The target is a DUF104 domain-containing protein from Chloroflexota, and the sequence used may represent only one domain of it. The site lies across several β-strands and their adjoining loops, where hydrophobic side chains mix with charged and polar ones.

Target sequence: MIYKVSYVVVGKKHPGEIINMDTPPRVGDRVQLGDEMFEITEVVDLMPPRGEFAYLHATCRPVKQTSSTTETEDH

The starting design is a helical minibinder of 93 residues, for which no reliable bound position is predicted.

Starting sequence: SEERARRKRAIVNELISLLRSMLRRIGYDSPRAALHIAELLSYYMSAYKEAGGDEKLKESNRRKISDLYMMLFENFPDDFPRVERLMEKFAAQ

Predicted structure:
Amino acid sequence: MIYKVSYVVVGKKHPGEIINMDTPPRVGDRVQLGDEMFEITEVVDLMPPRGEFAYLHATCRPVKQTSSTTETEDH
Amino acid sequence: SEERARRKRAIVNELISLLRSMLRRIGYDSPRAALHIAELLSYYMSAYKEAGGDEKLKESNRRKISDLYMMLFENFPDDFPRVERLMEKFAAQ
Repeated sequence: MIYKVSYVVVGKKHPGEIINMDTPPRVGDRVQLGDEMFEITEVVDLMPPRGEFAYLHATCRPVKQTSSTTETEDH
Repeated sequence: SEERARRKRAIVNELISLLRSMLRRIGYDSPRAALHIAELLSYYMSAYKEAGGDEKLKESNRRKISDLYMMLFENFPDDFPRVERLMEKFAAQ
């Protein structure tokens, strides 16, 4: 089973990418598109698997520079 | 313009209805899938036209349209010309 995933970037100008994958993408995953890193925010099944392919759409946004997960020490 | 946006929405609504009927004929009743396919096609087509002279962005959006078209053609060869016609009307707005 090959997953054809159409990655679409929101929040900046980026062409996205279509990638054939062996495993389905999941919300919260990180993906590198070109030389930039993105976080998946939505995954949609476009059609049920038919033959060798499943078709998915993944919306992603830039990894936030200002949302560093600097967990302040709880004290 | 407002009228142009209205015509685009009407075309997209026709596309959603067509896609939904196509999916139902193969036993896949997913209104969400029909909506998302239509939204992706209209989004990529708009982005393709708005790319202007950015050839990398135009090519990327053309490839995404082509991939969705191939999916639809392989699974619905008899219906695909109707999908293509609606997308041509959408693009002409």

Nothing here has been measured, so every structure and every change in binding is a prediction. Each round mutates the template, meaning the best design so far, and is judged against it.

## Round 1: Leu68 and Glu74

The binder takes tryptophan in place of Leu68 and leucine in place of Glu74, both in helix 3 and neither with assignable contacts yet. The pair is predicted to be neutral. The placement remains uncertain, so we learn little about either position, and the template stands.

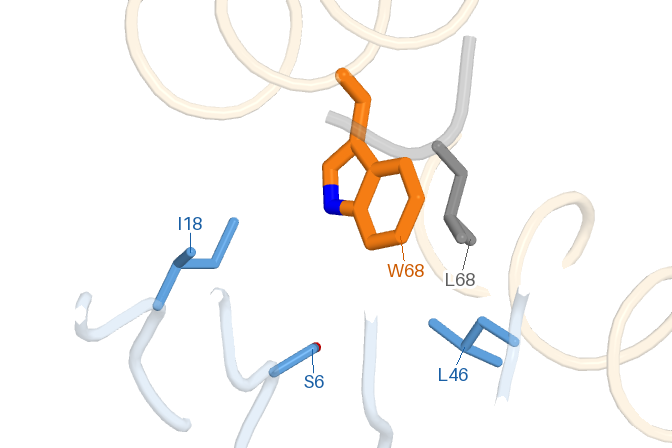
Tryptophan in place of Leu68, with the old side chain gray, the new one orange, and target Ser6, Ile18 and Leu46 blue. In every panel, a dashed line is a polar contact in that particular model; the text follows the consensus of the predictions, so the two can differ.

## Round 2: Leu40 and Leu57

Arginine goes in place of Leu40 in helix 2, and isoleucine in place of Leu57 in helix 3, again without known contacts. Computed binding goes up sharply, and this becomes the template.

The binder now settles into a defined position. Arg40 lies against target Val8, while Ile57 makes no consistent contact. Arginine may suit a partly exposed spot, offering a hydrocarbon stem for packing and a charged tip for solvent, but the two mutations are not tested separately.

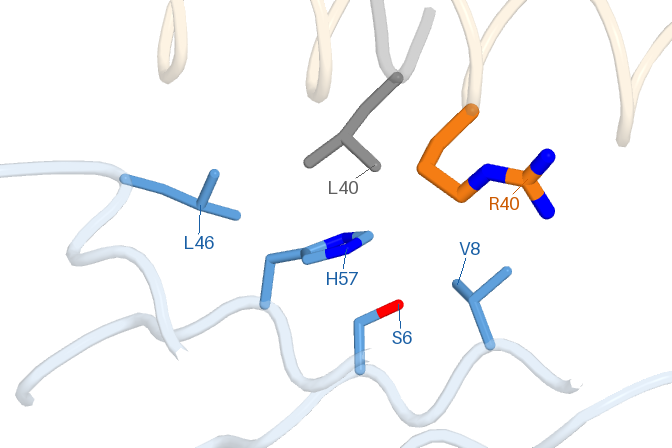
Arginine in place of Leu40, with target Ser6, Val8, Leu46 and His57.

## Round 3: Arg32

Binder Arg32, in helix 2, forms a salt bridge with target Glu42. With leucine in place of Arg32, predicted affinity is far lower. The complex loses its defined arrangement, probably because a short, uncharged side chain cannot pair with the carboxylate.

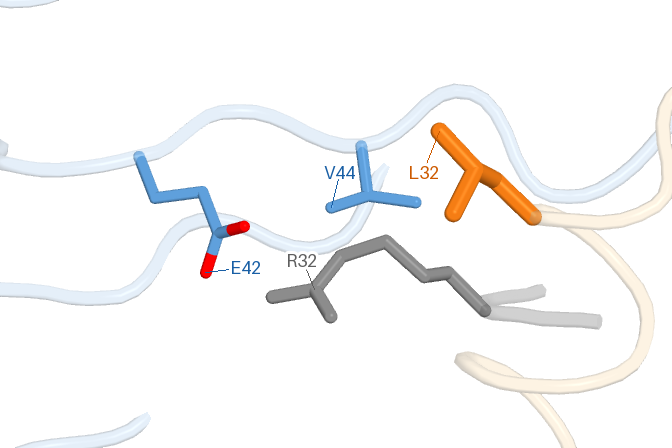
Leucine in place of Arg32, with target Glu42 and Val44.

## Round 4: Ile26

Next comes arginine in place of Ile26, a helix 1 residue resting on target Pro48. This is computed to be unfavorable. The new positive charge sits close to target Arg50, and hydrogen bonds disappear from binder Asn75 to that arginine and from binder Tyr44 to target Ser6. Repulsion is a likely cause.

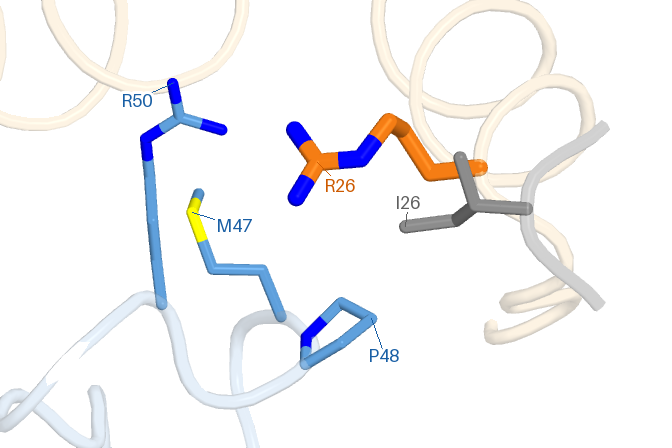
Arginine in place of Ile26, with target Met47, Pro48 and Arg50.

## Round 5: Ile37 and Leu68

The mutations are methionine in place of Ile37, which presses against target Leu46, and aspartate in place of Leu68, which only grazes it. Together they are predicted to be strongly deleterious, and the binder cannot be placed reliably. A carboxylate beside leucine could be costly, as could exchanging a compact side chain for a flexible one.

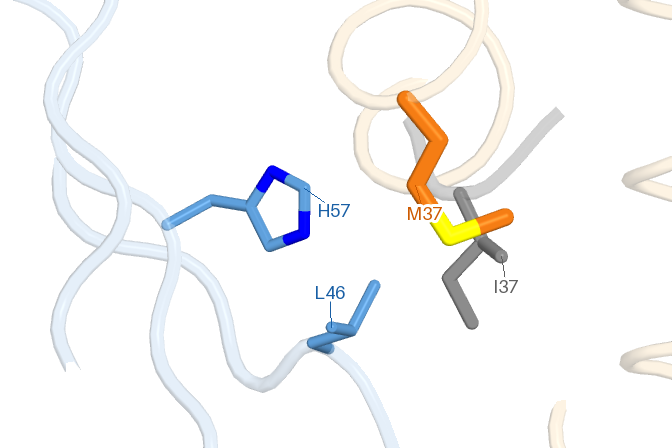
Methionine in place of Ile37, with target Leu46 and His57.

## Round 6: Leu23

Here the binder has isoleucine in place of Leu23, which contacts target Met47 from helix 1. Computed binding goes down steeply, and no dependable arrangement survives. Since the two residues are isomers, shape is the likely issue: branching nearer the backbone may spoil the fit against Met47 or within the binder itself.

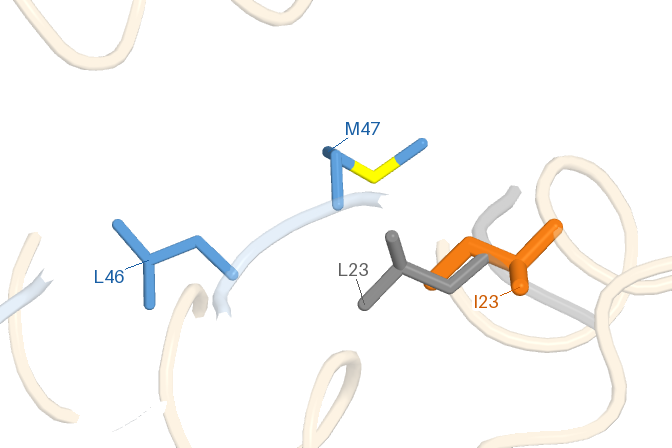
Isoleucine in place of Leu23, with target Leu46 and Met47.

## Round 7: Tyr28 and Asn75

This round puts arginine in place of Tyr28 and histidine in place of Asn75. The tyrosine, in a binder loop, lies against target Asp45, Met47 and Pro48 and hydrogen-bonds to the Asp45 backbone. The asparagine touches Met47 and hydrogen-bonds to target Arg50.

Predicted affinity is much lower, with the binder's position unresolved. Both mutations alter contacts with the same target loop, and either could be responsible.

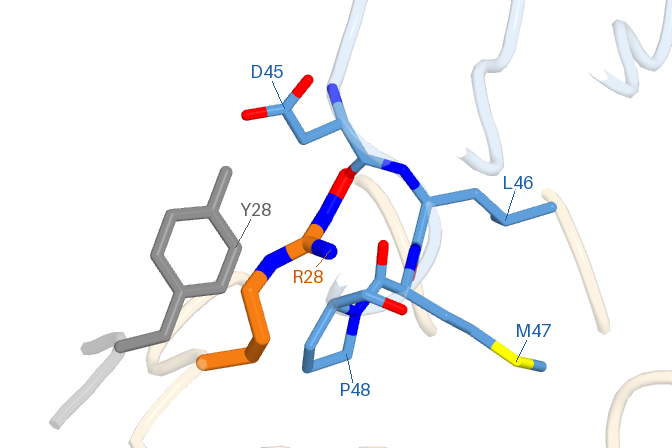
Arginine in place of Tyr28, with target Asp45, Leu46, Met47 and Pro48.

## Round 8: Tyr44 and Lys64

Binder Tyr44 hydrogen-bonds to target Ser6, while binder Lys64 bonds to the backbone of target Pro15 and Gly16 and leans on Ile18. Phenylalanine in place of Tyr44, with aspartate in place of Lys64, is predicted to be very harmful.

The docking becomes uncertain. Phenylalanine lacks the hydroxyl, and aspartate can neither donate to backbone carbonyls nor match lysine's reach, so both changes may contribute.

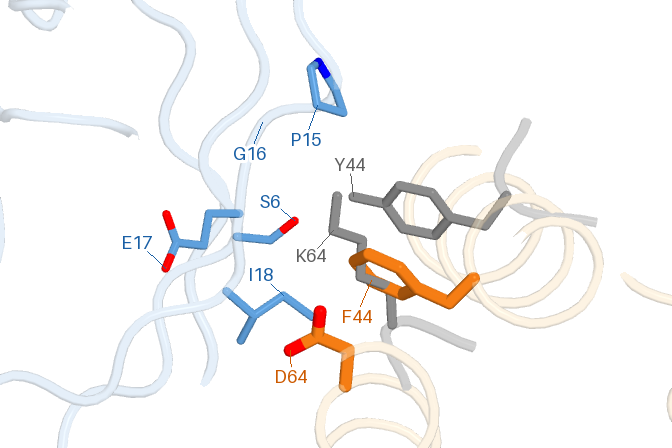
Aspartate in place of Lys64 and phenylalanine in place of Tyr44, with target Ser6, Pro15, Gly16, Glu17 and Ile18.

## Round 9: Tyr28 and Leu68

Now we have isoleucine in place of Tyr28, the ring against target Asp45, Met47 and Pro48, and tryptophan in place of Leu68, at the fringe of target Leu46. The combination is computed to be highly unfavorable, and yields no trustworthy complex. Isoleucine may cover the loop poorly, or tryptophan may crowd its neighbors.

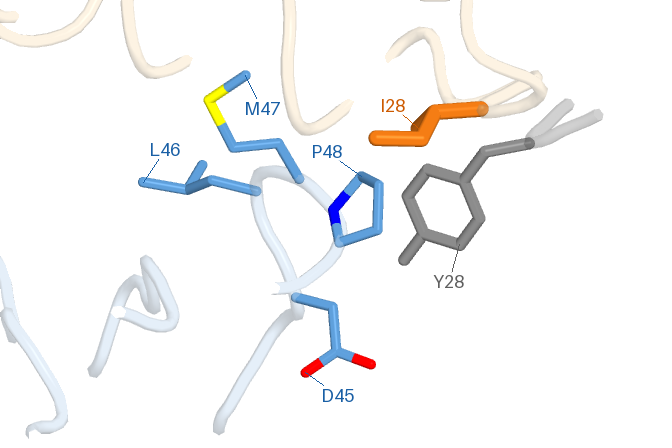
Isoleucine in place of Tyr28, with target Asp45, Leu46, Met47 and Pro48.

## Round 10: Glu74 and Phe76

Arginine goes in place of Glu74, which hydrogen-bonds to target Tyr55, and histidine in place of Phe76, a loop residue touching target Met47. Computed binding goes down a long way, and the placement is lost. Reversing a charge and making a ring more polar are both plausible causes.

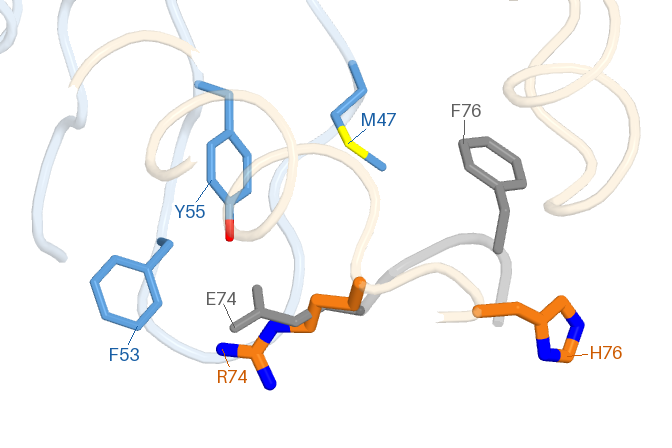
Arginine in place of Glu74 and histidine in place of Phe76, with target Met47, Phe53 and Tyr55.

## Round 11: Arg32 and Tyr44

The binder carries glutamine in place of Arg32, the partner of target Glu42, and leucine in place of Tyr44, the partner of target Ser6. Predicted affinity is lower. The complex holds together, but Gln32 just brushes target Val44 and Leu44 has no persistent contact. Losing the salt bridge probably matters, as in round 3, though the hydrogen bond goes too.

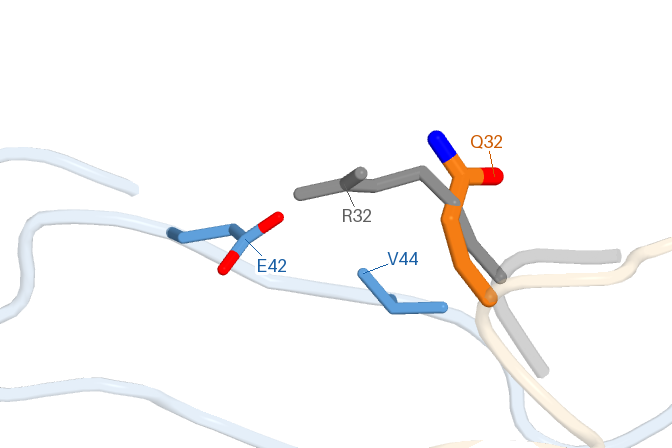
Glutamine in place of Arg32, with target Glu42 and Val44.

## Round 12: Arg32 and Lys64

Glutamine in place of Arg32, the Glu42 partner, is now paired with methionine in place of Lys64, which contacts target Pro15, Gly16 and Ile18. The result is predicted to be severely deleterious, with no settled binding position. Because the complex survived Gln32 in round 11, suspicion falls on methionine, which has lysine's slender shape without its hydrogen-bonding amine.

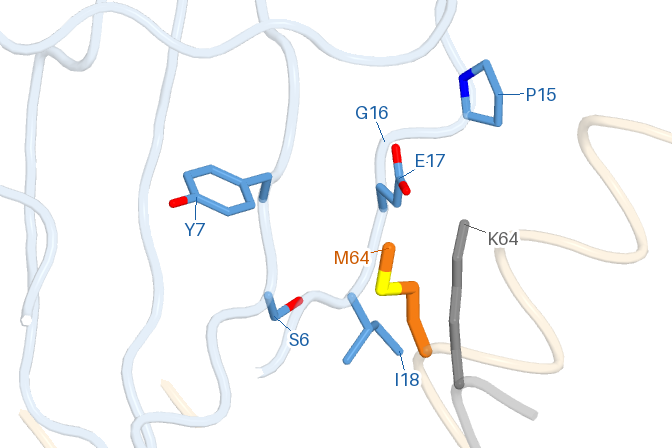
Methionine in place of Lys64, with target Ser6, Tyr7, Pro15, Gly16, Glu17 and Ile18.

## Round 13: Met71

Binder Met71, in helix 3, nestles among target Leu46, Met47 and Tyr55. Leucine in place of Met71 is computed to be very unfavorable. The binder no longer docks convincingly, which suggests that this hollow needs methionine's length and flexibility as well as its hydrophobicity.

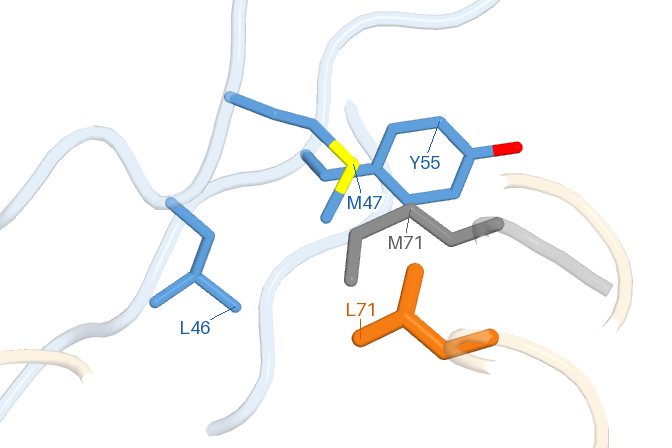
Leucine in place of Met71, with target Leu46, Met47 and Tyr55.

## Round 14: Ile57 and Asp67

Leucine returns in place of Ile57, which has no regular target contact, and isoleucine goes in place of Asp67, which lies against target Lys4 and Ile18. Predicted affinity is far higher, and the variant becomes the template.

Ile67 rests on Ile18, while Leu57 stays clear of the interface. Binder Tyr43 now meets target Pro15, and binder Arg63 and Lys64 engage target Glu17, although Tyr44 loses its bond to Ser6. Swapping a carboxylate for hydrocarbon beside Ile18 is the likelier explanation, but an indirect effect from position 57 remains possible.

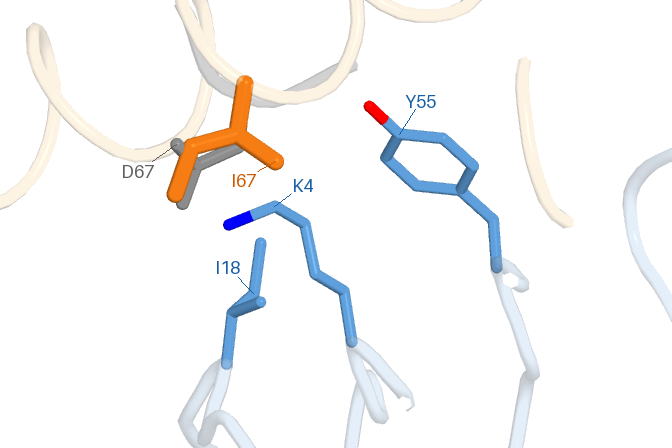
Isoleucine in place of Asp67, with target Lys4, Ile18 and Tyr55.

## Round 15: Ile26 and Lys64

Arginine in place of Ile26, next to target Pro48, accompanies phenylalanine in place of Lys64, which now lies along target Glu17 and Ile18 and forms a salt bridge with the glutamate. Computed binding goes down drastically, leaving the arrangement undefined. Arg26 was already unfavorable alone, and a bulky ring unable to pair with Glu17 probably adds to the cost.

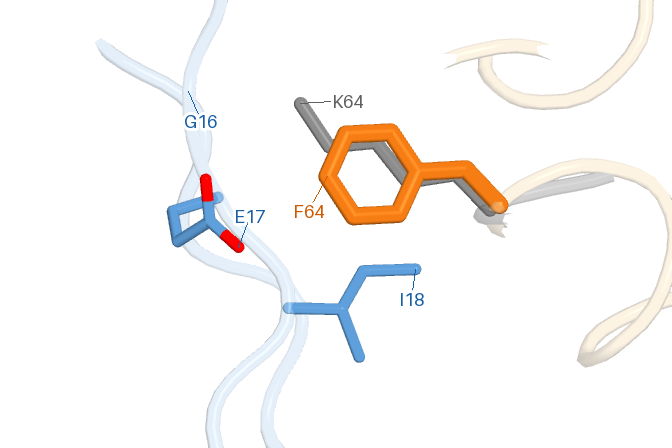
Phenylalanine in place of Lys64, overlaid on the template's pose, with target Gly16, Glu17 and Ile18.

## Round 16: Tyr28 and Tyr44

Phenylalanine goes in place of Tyr28, which covers target Asp45, Met47 and Pro48 and bonds to the Asp45 backbone. Leucine goes in place of Tyr44, now only skimming target Ser6, Pro15 and Ile18. The pair is predicted to be harmless, without improving on the template, which is kept.

Phe28 preserves the packing without the hydrogen bond, and Leu44 makes no lasting contact. Binder Arg40 picks up a hydrogen bond to Ser6, and binder Leu68 reaches Ile18. The ring at position 28 seems to matter more than its hydroxyl, though these new contacts could mask a loss.

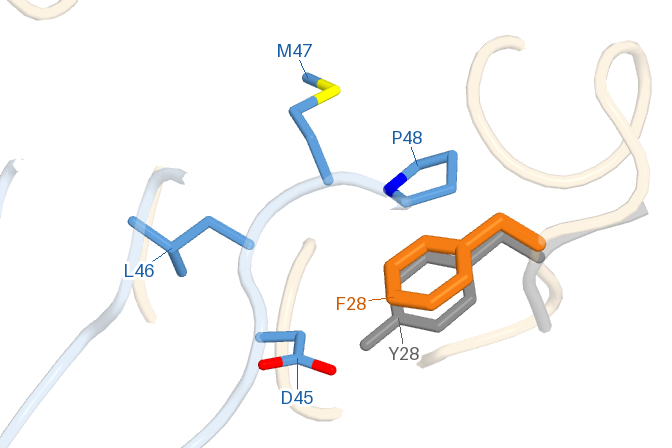
Phenylalanine in place of Tyr28, with target Asp45, Leu46, Met47 and Pro48.

## Round 17: His36

Binder His36, in helix 2, touches target Val44 and His57 and hydrogen-bonds to the latter. Leucine in place of His36 is predicted to be beneficial, and is carried forward.

Leu36 keeps both neighbors and adds target Leu46. Fuller hydrophobic packing apparently outweighs the loss of the hydrogen bond and of the salt bridge between binder Lys64 and target Glu17.

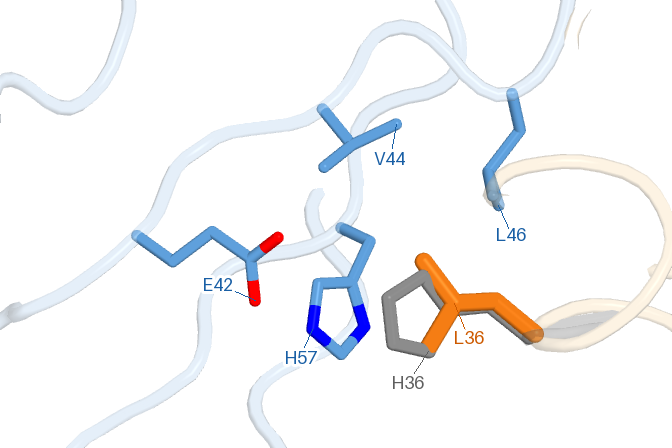
Leucine in place of His36, with target Glu42, Val44, Leu46 and His57.

## What the predictions favor

The best design comes from round 17 and differs from the start by Leu36, Arg40 and Ile67. Its predicted affinity is far higher, and its interface is modelled with confidence.

Final sequence: SEERARRKRAIVNELISLLRSMLRRIGYDSPRAALLIAERLSYYMSAYKEAGGDEKLKESNRRKISILYMMLFENFPDDFPRVERLMEKFAAQ

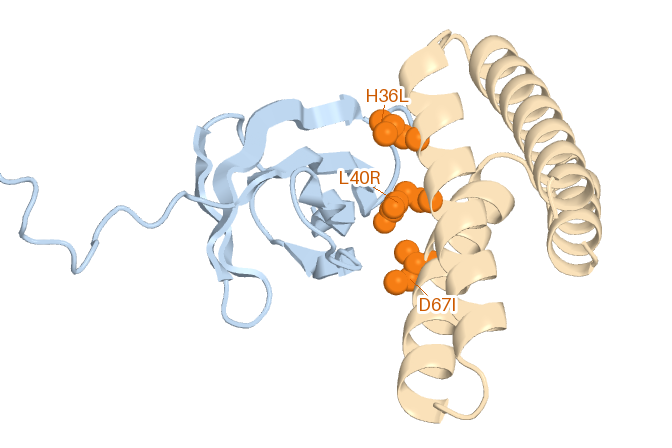
The final complex, with the target pale blue, the binder pale orange, and side chains that differ from the start as orange spheres.

The predictions favor a closely fitted hydrophobic center around target Leu46 and Met47. Binder Ala33, Leu36 and Ile37 meet Leu46, binder Leu23 and Phe76 meet Met47, and Met71 spans both. Shape counts here, since even conservative mutations at positions 23 and 71 are computed to be very costly. Beside target Pro48, the preference is for a nonpolar residue at binder position 26 and probably an aromatic ring at 28. Across the site, the best design sets Ile67 against target Ile18, Arg40 against Val8 and Tyr43 against Pro15.

Around this center, the favored binder keeps Arg32 for target Glu42 and Lys64 for the Gly16 backbone. Its Glu74 and Asn75 bond to target Tyr55 and Arg50, although the evidence for positions 64, 74 and 75 comes only from paired mutations. Binder Tyr44 appears dispensable once Ile67 and Leu57 are present.

The predictions argue against placing a positive charge at position 26 near target Arg50, giving up the Glu42 salt bridge, or reshaping the side chains around Met47. More tentatively, they also discourage carboxylates against target Ile18 and Leu46.